Minibinder mutations against a Tautonia DUF1499 domain-containing protein

The starting design was an 84-residue minibinder that lay against its target, a DUF1499 domain-containing protein from Tautonia, through five strands and nearby loops. All structures and binding effects described here were predicted by a model, and none is an experimental result.

Target sequence, possibly one domain of the protein: MSWFDGLRRNRAELRVDATDPDLRPFAVSLAPIHAVTWARGVIAGWPRWTVVAAYEDRGMIHATHTTRLWRFTDDVHLAFEPDSRGSLVSARSQSRVGKGDLGQNARNLKELSRRLHRADSDRQARMASGAAARG

Starting binder: MTLYLSFSSRNFSLFGRLYYENGRKRAEFAVVGRDGKPREISAAEAVRLVREAAGPRPGPFFLSDEKDRFFSARLTADELAALQ

Co-folded model of the target and the binder:
């Protein structure tokens, strides 16, 4: 029990028991292989985020987040698991240097969660609008 | 060398620690639900929970070592079970 308490230094993970709903695993409406391809493109467009690698066949993305102070880089890993609505997204953010992150890794995951969920919602709305019977 | 792993589903988060003790592989697992109360579980129960949540091909796991090097790996249910 106590051995996993130390896992939270310099890192954050989306957890089912998070009090903040934005820090829990979340669904996106694409199956994992498509979700990876889509999410890679979305993340690549965000300031201060870089996609290092995307593994469609494994359902994984490795990205980085860098603060404006260029020496603070966090590694962010996403995992996409099959889910009845498409994919369940889990993620971990970890600092490369230092012992304390001042909450930065949790902020990275909250940004990731909110922005990916919004992008998925926007994509669905565009598809529904483009496919509408009036058009 | 000690490896830490994690996996999350909609209903639980699973944590594991894999290490050697006296030349033998050891594995410890804990699971937490929405109530936030961790419960230690066997490797067999960890495999069962992951299969239940993710089906016969369990999804990716986040891995790290004791030096905070991070990587992600997809483990099959059989590979997870082999940690017993």
């Amino acid at each position: 029990m106590s051995w996993f308490d130390g896992l939270r230094r310099n890192r954050a993970e989306l957890r089912v028991d998070a009090t903040d709903p934005d820090l829990r695993p979340f669904a996106v409406s694409l199956a994992p292989i498509h979700a990876v391809t889509w999410a890679r493109g979305v993340i690549a467009g965000w300031p201060r985020w870089t996609v290092v690698a995307a593994y469609e066949d494994r359902g994984m993305i490795h990205a980085t987040h860098t603060t404006r102070l260029w020496r603070f880089t966090d590694d962010v890993h996403l995992a996409f698991e099959p889910d009845s609505r498409g994919s369940l997204v889990s993620a971990r953010s970890q600092s490369r240097v230092g012992k304390g992150d001042l909450g930065q890794n949790a902020r990275n995951l909250k940004e990731l969660s909110r922005r990916l969920h919004r992008a998925d919602s926007d994509r669905q709305a565009r598809m529904a609008s483009g496919a509408a019977a009036r058009g | 060398m000690t490896l830490y792993l994690s996996f999350s589903s909609r209903n639980f988060s699973l944590f594991g620690r894999l290490y050697y003790e006296n030349g033998r592989k050891r594995a410890e697992f804990a699971v937490v639900g929405r109530d936030g109360k961790p419960r230690e579980i066997s490797a067999a129960e960890a495999v069962r929970l992951v299969r239940e949540a993710a089906g016969p091909r369990p999804g990716p796991f986040f891995l790290s070592d004791e030096k905070d090097r991070f990587f992600s790996a997809r483990l099959t249910a059989d590979e997870l079970a082999a940690l017993q």

The binder's first three strands met the target's N-terminal region, including Trp3, Phe4, Leu7 and Glu13. Its fourth and fifth strands lay against the target strands bearing Met60, His77 and Arg92. This design was the initial reference, and a candidate replaced the reference only by outranking it.

The first candidate combined Arg17→Tyr and Ser64→Lys and ranked far lower. Binder Arg17 had rested against target Trp3, and Ser64 had hydrogen-bonded to target Arg11. The model could not place the candidate reliably, so repulsion between the lysine and nearby target arginines was only a possible explanation.

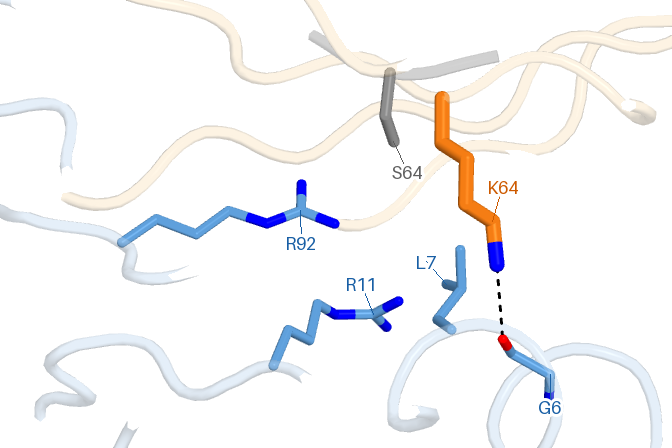
Ser64→Lys near target Leu7, Arg11 and Arg92, with the old side chain gray, the new one orange and target residues blue. The close-ups each come from a single predicted structure, whose polar contacts are dashed; the description keeps to bonds found in a majority of the models.

Arg17→Tyr alone ranked lower, again without a dependable pose. Arginine apparently suited target Trp3 better, perhaps because a positive charge pairs well with an indole ring. The milder loss suggested that Lys64 had added harm of its own.

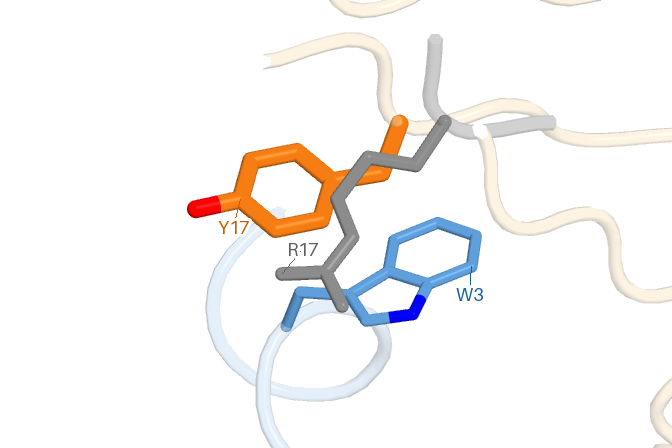
Arg17→Tyr beside target Trp3.

Tyr4→Leu with Arg34→Pro was favored by the calculation, and both were carried forward. In the binder's first strand, Leu4 kept contact with target Leu7 but gave up Trp3, while the loop proline still touched target Val16. New contacts included binder Phe15 against target Leu7 and a hydrogen bond from binder Ser64 to target Arg92. Proline may have stiffened the loop, but neither mutation was tested alone.

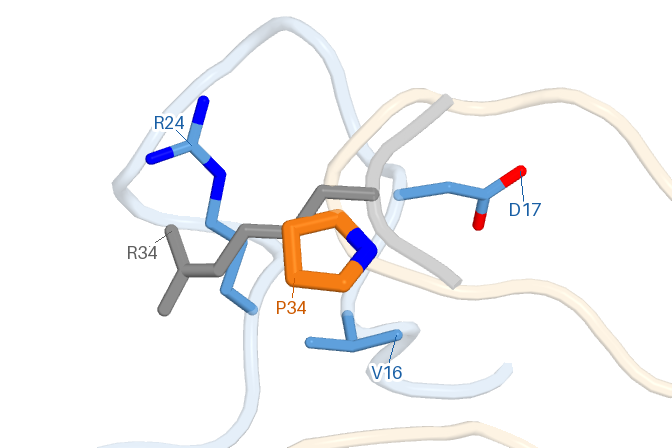
Arg34→Pro near target Val16, Asp17 and Arg24.

Val32→Tyr, in the third strand, was predicted to be harmful. Tyrosine kept valine's contact with target Asp17 and added a hydrogen bond to target Arg8. Elsewhere, binder Ser64 lost its bond to target Arg92 and binder Asp68 its salt bridge with target Arg11, which may have outweighed the gain.

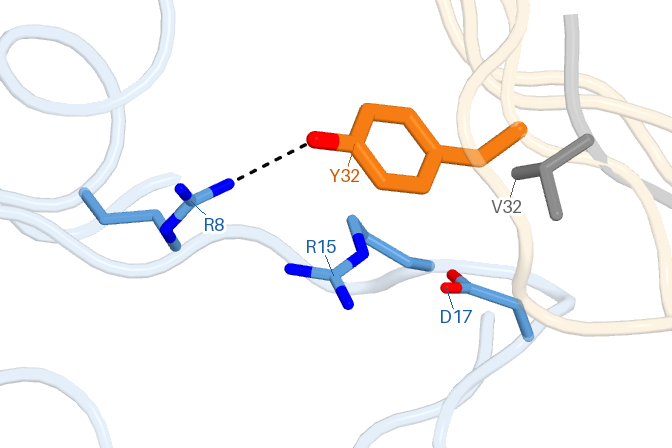
Val32→Tyr near target Arg8, Arg15 and Asp17.

Pro60→Leu made the design less likely to bind, by the model. This fourth-strand proline had sat against target Ala79 and Glu81, whereas leucine touched target Met60 and Ala79 and made a backbone hydrogen bond to Glu81. Binder Ser64 lost its bond to target Arg92, so proline's rigidity may have helped position the strand.

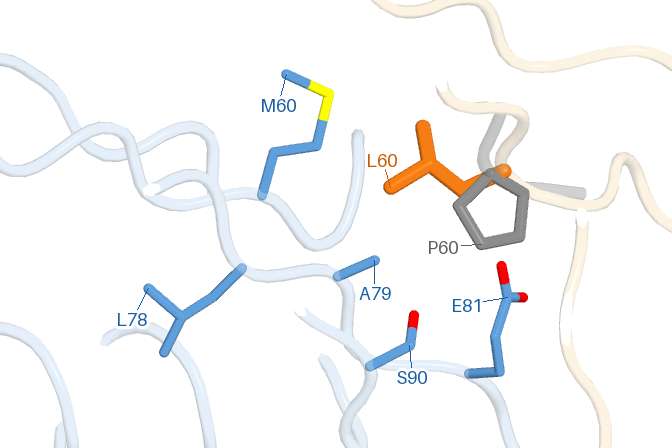
Pro60→Leu near target Met60, Ala79 and Glu81.

Ser8→Asn ranked higher and became the reference. The first-strand serine had hydrogen-bonded to the backbone of target Leu14. Asparagine bonded to target Glu13 instead, and binder Phe15 gained contact with target Phe4. The longer amide probably reached a more suitable polar partner.

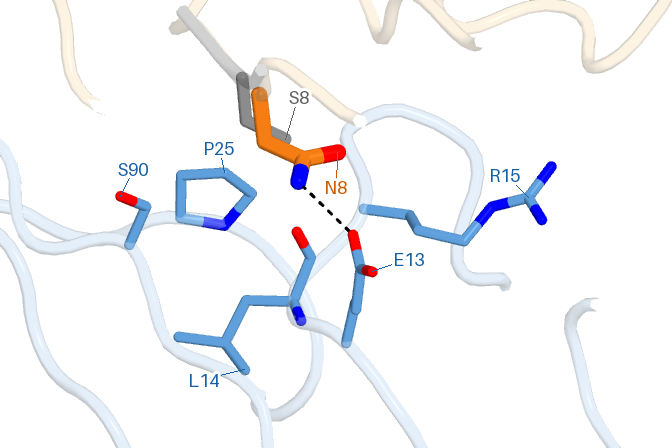
Ser8→Asn near target Glu13, Leu14 and Ser90.

The calculation disfavored Phe15→Met. From the second strand, phenylalanine had touched target Trp3, Phe4, Leu7 and Arg15, of which methionine kept only Phe4 and Leu7. A broad, rigid ring seemed to fill this largely hydrophobic patch better than a flexible chain.

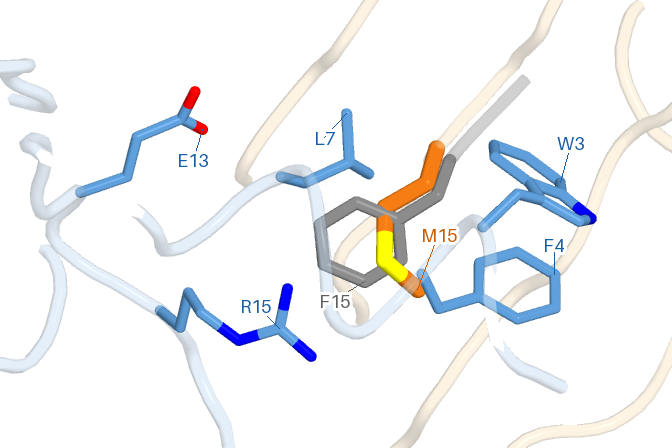
Phe15→Met among target Trp3, Phe4, Leu7 and Arg15.

Phe62→Lys was predicted to be very harmful. The fourth-strand ring had lain across target His77, Ser90, Ala91 and Arg92, and with lysine no convincing binding arrangement emerged. Losing a flat packing surface and bringing positive charge near target Arg92 were both plausible causes.

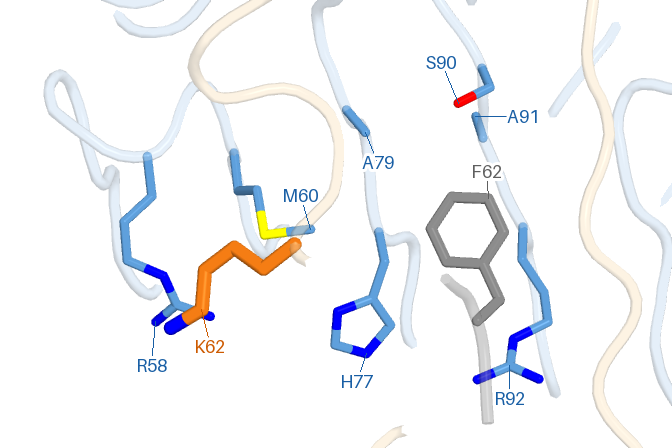
Phe62→Lys laid onto the reference pose, near target His77, Ser90, Ala91 and Arg92.

Glu28→Asp, in the third strand, ranked lower. Both acids touched target Trp3, so the local contacts did not explain the result. Farther away, binder Arg74 lost its contact with target Met60 and its bonds to the backbone of target Gly59 and Phe80, hinting at a wider shift.

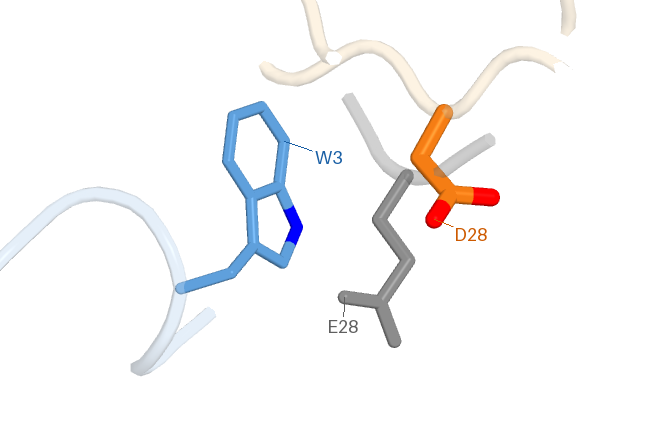
Glu28→Asp beside target Trp3.

Leu63→Asp together with Phe70→Tyr was strongly disfavored. The backbone of binder Leu63 had bonded to target Arg92, and binder Phe70, in the fifth strand, had leaned on target Arg11, Arg92 and Gln94. Aspartate is a poor strand former and might have disturbed that bond, but the candidate's pose was uncertain and the two effects could not be separated.

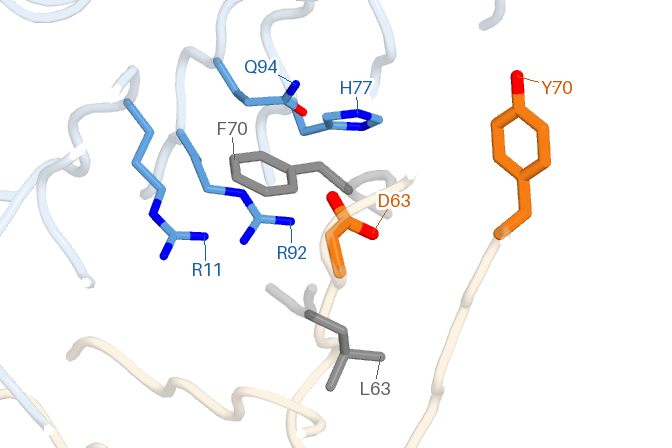
Leu63→Asp and Phe70→Tyr laid onto the reference pose, near target Arg11, His77, Arg92 and Gln94.

A candidate carrying Phe70→Leu and Arg74→Tyr ranked far lower. Leucine retained only target Arg92 as a partner. Tyrosine, also in the fifth strand, still touched target Arg58 and Met60, but lacked arginine's salt bridge with target Glu81 and its hydrogen bonds to the target backbone at Arg58, Gly59 and Phe80. Either set of losses could have contributed.

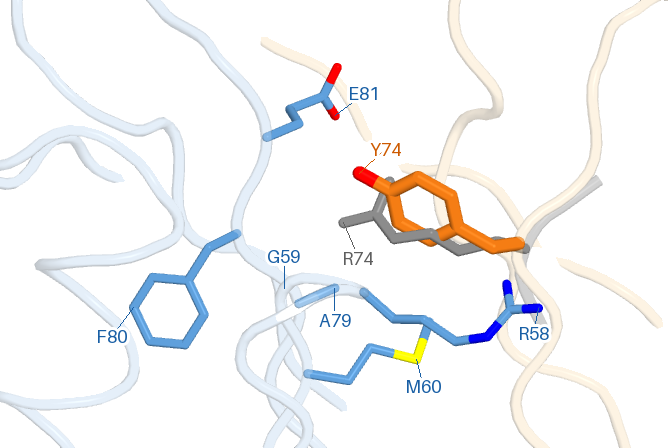
Arg74→Tyr near target Arg58, Gly59, Met60, Phe80 and Glu81.

With Phe15→Ile and Glu40→Lys, the design was much less likely to bind, by the model. Isoleucine kept target Trp3 and Phe4 but lost Leu7 and Arg15. Binder loop residue Glu40 had only grazed target Met1 and Trp3, and lysine found no lasting partner. The reduced packing echoed the methionine result, although the charge reversal may also have mattered.

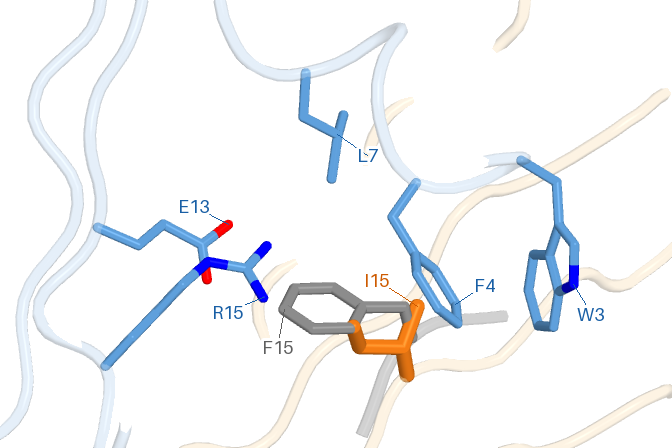
Phe15→Ile among target Trp3, Phe4, Leu7 and Arg15.

Phe70→Ser ranked far higher and was carried into the reference. Where the ring had lain against target Arg11, Arg92 and Gln94, serine sat against target Asp75 and Gln94, hydrogen-bonded to His77 and Arg92, and added a backbone bond to His77. Binder Phe62 also reached target Leu78 and Ala79, and binder Ser64 switched from target Arg11 to Gln94. A small hydroxyl side chain probably let the strand settle closer and bond in ways that bulkier residues could not.

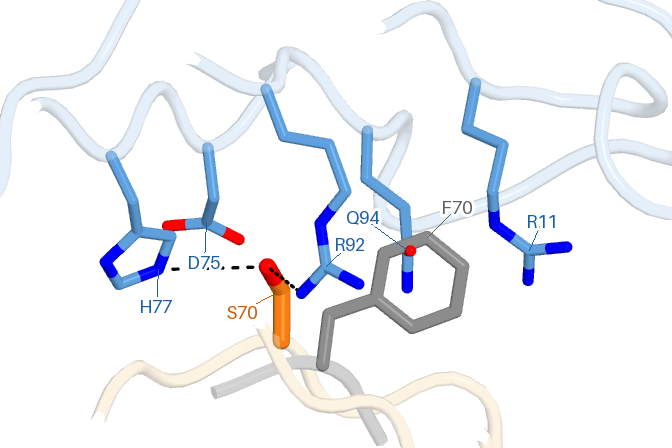
Phe70→Ser near target Arg11, Asp75, His77, Arg92 and Gln94.

Arg74→Gln was disfavored by the calculation. Glutamine stayed against target Arg58 and Met60 and kept the bond to the Arg58 backbone, but lost those to target Gly59 and Phe80 and the Glu81 salt bridge. Binder Ser70 also lost its bond to target Arg92. The site appeared to need arginine's reach, charge and multiple hydrogen-bond donors.

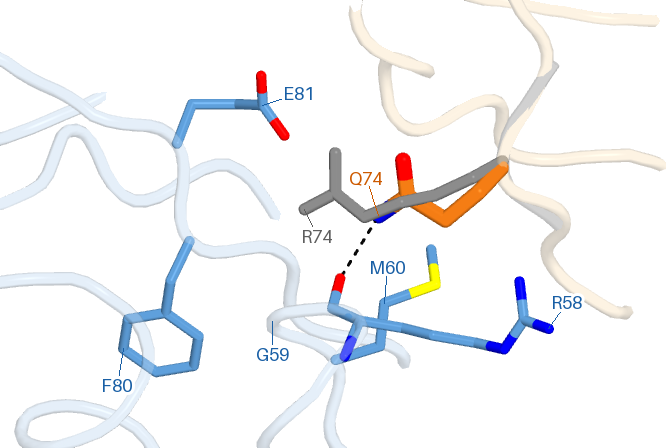
Arg74→Gln near target Arg58, Gly59, Met60, Phe80 and Glu81.

Ala30→Met with Gly33→His was predicted to be harmless but no improvement, so the reference stood. The third-strand methionine added target Trp3 to alanine's contact with Phe4, while the loop histidine, like glycine, only brushed target Val16 and Asp17. Losses elsewhere, including the salt bridge from binder Arg57 to target Glu81, may have offset the extra packing.

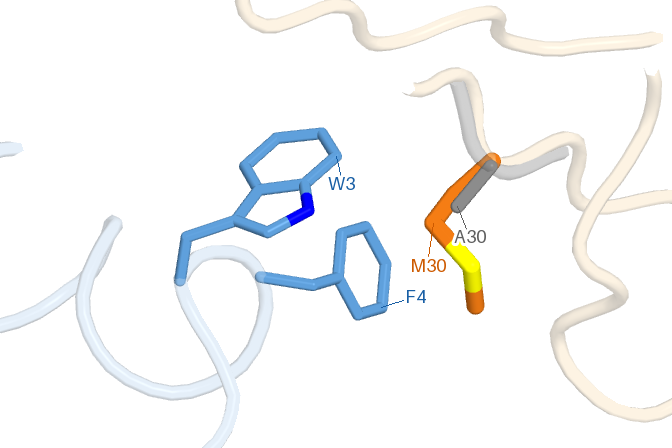
Ala30→Met beside target Trp3 and Phe4.

Ser64→Thr ranked about the same and was not kept. Threonine preserved the hydrogen bond to target Gln94 and added one to target Arg92, while binder Phe71 lost its backbone bond to that arginine. Either small hydroxyl side chain seemed to fit.

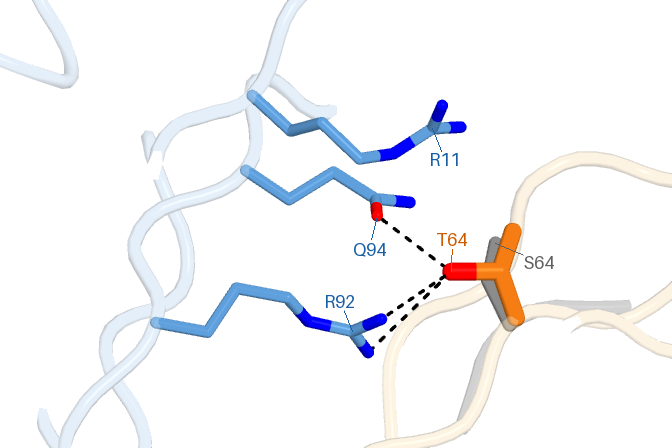
Ser64→Thr near target Arg11, Arg92 and Gln94.

The best design overall carried Tyr4→Leu, Ser8→Asn, Arg34→Pro and Phe70→Ser. It ranked far higher than the starting design, and its interface was predicted with confidence.

Final binder: MTLLLSFNSRNFSLFGRLYYENGRKRAEFAVVGPDGKPREISAAEAVRLVREAAGPRPGPFFLSDEKDRSFSARLTADELAALQ

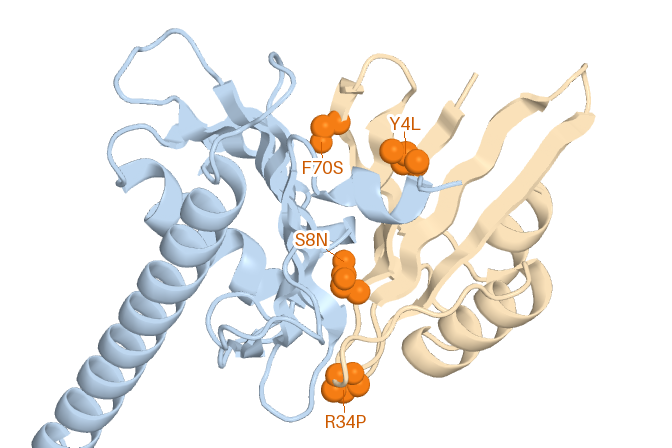
The final complex, with the target pale blue, the binder pale orange and side chains that differ from the start as orange spheres.

Overall, the predictions favored a binder with two aromatic anchors: Phe15 against the target's Trp3, Phe4, Leu7 and Arg15, and Phe62 across the target strands around His77 and Ala91. They also favored well-matched polar residues on the binder: a small serine at 70 bonding to target His77 and Arg92, arginine at 74 for the target backbone and Glu81, asparagine at 8 for target Glu13, and serine or threonine at 64 for target Gln94. Binder Arg17, Glu28, Val32 and Pro60 each outranked the one alternative tried, while Leu4 and Pro34 were supported only as a pair.

The predictions argued against replacing either aromatic anchor, keeping a bulky residue at binder position 70, giving up binder Arg74, or placing lysine near target Arg92. Larger side chains that added local contacts brought no predicted benefit when hydrogen bonds or salt bridges were lost elsewhere in the interface.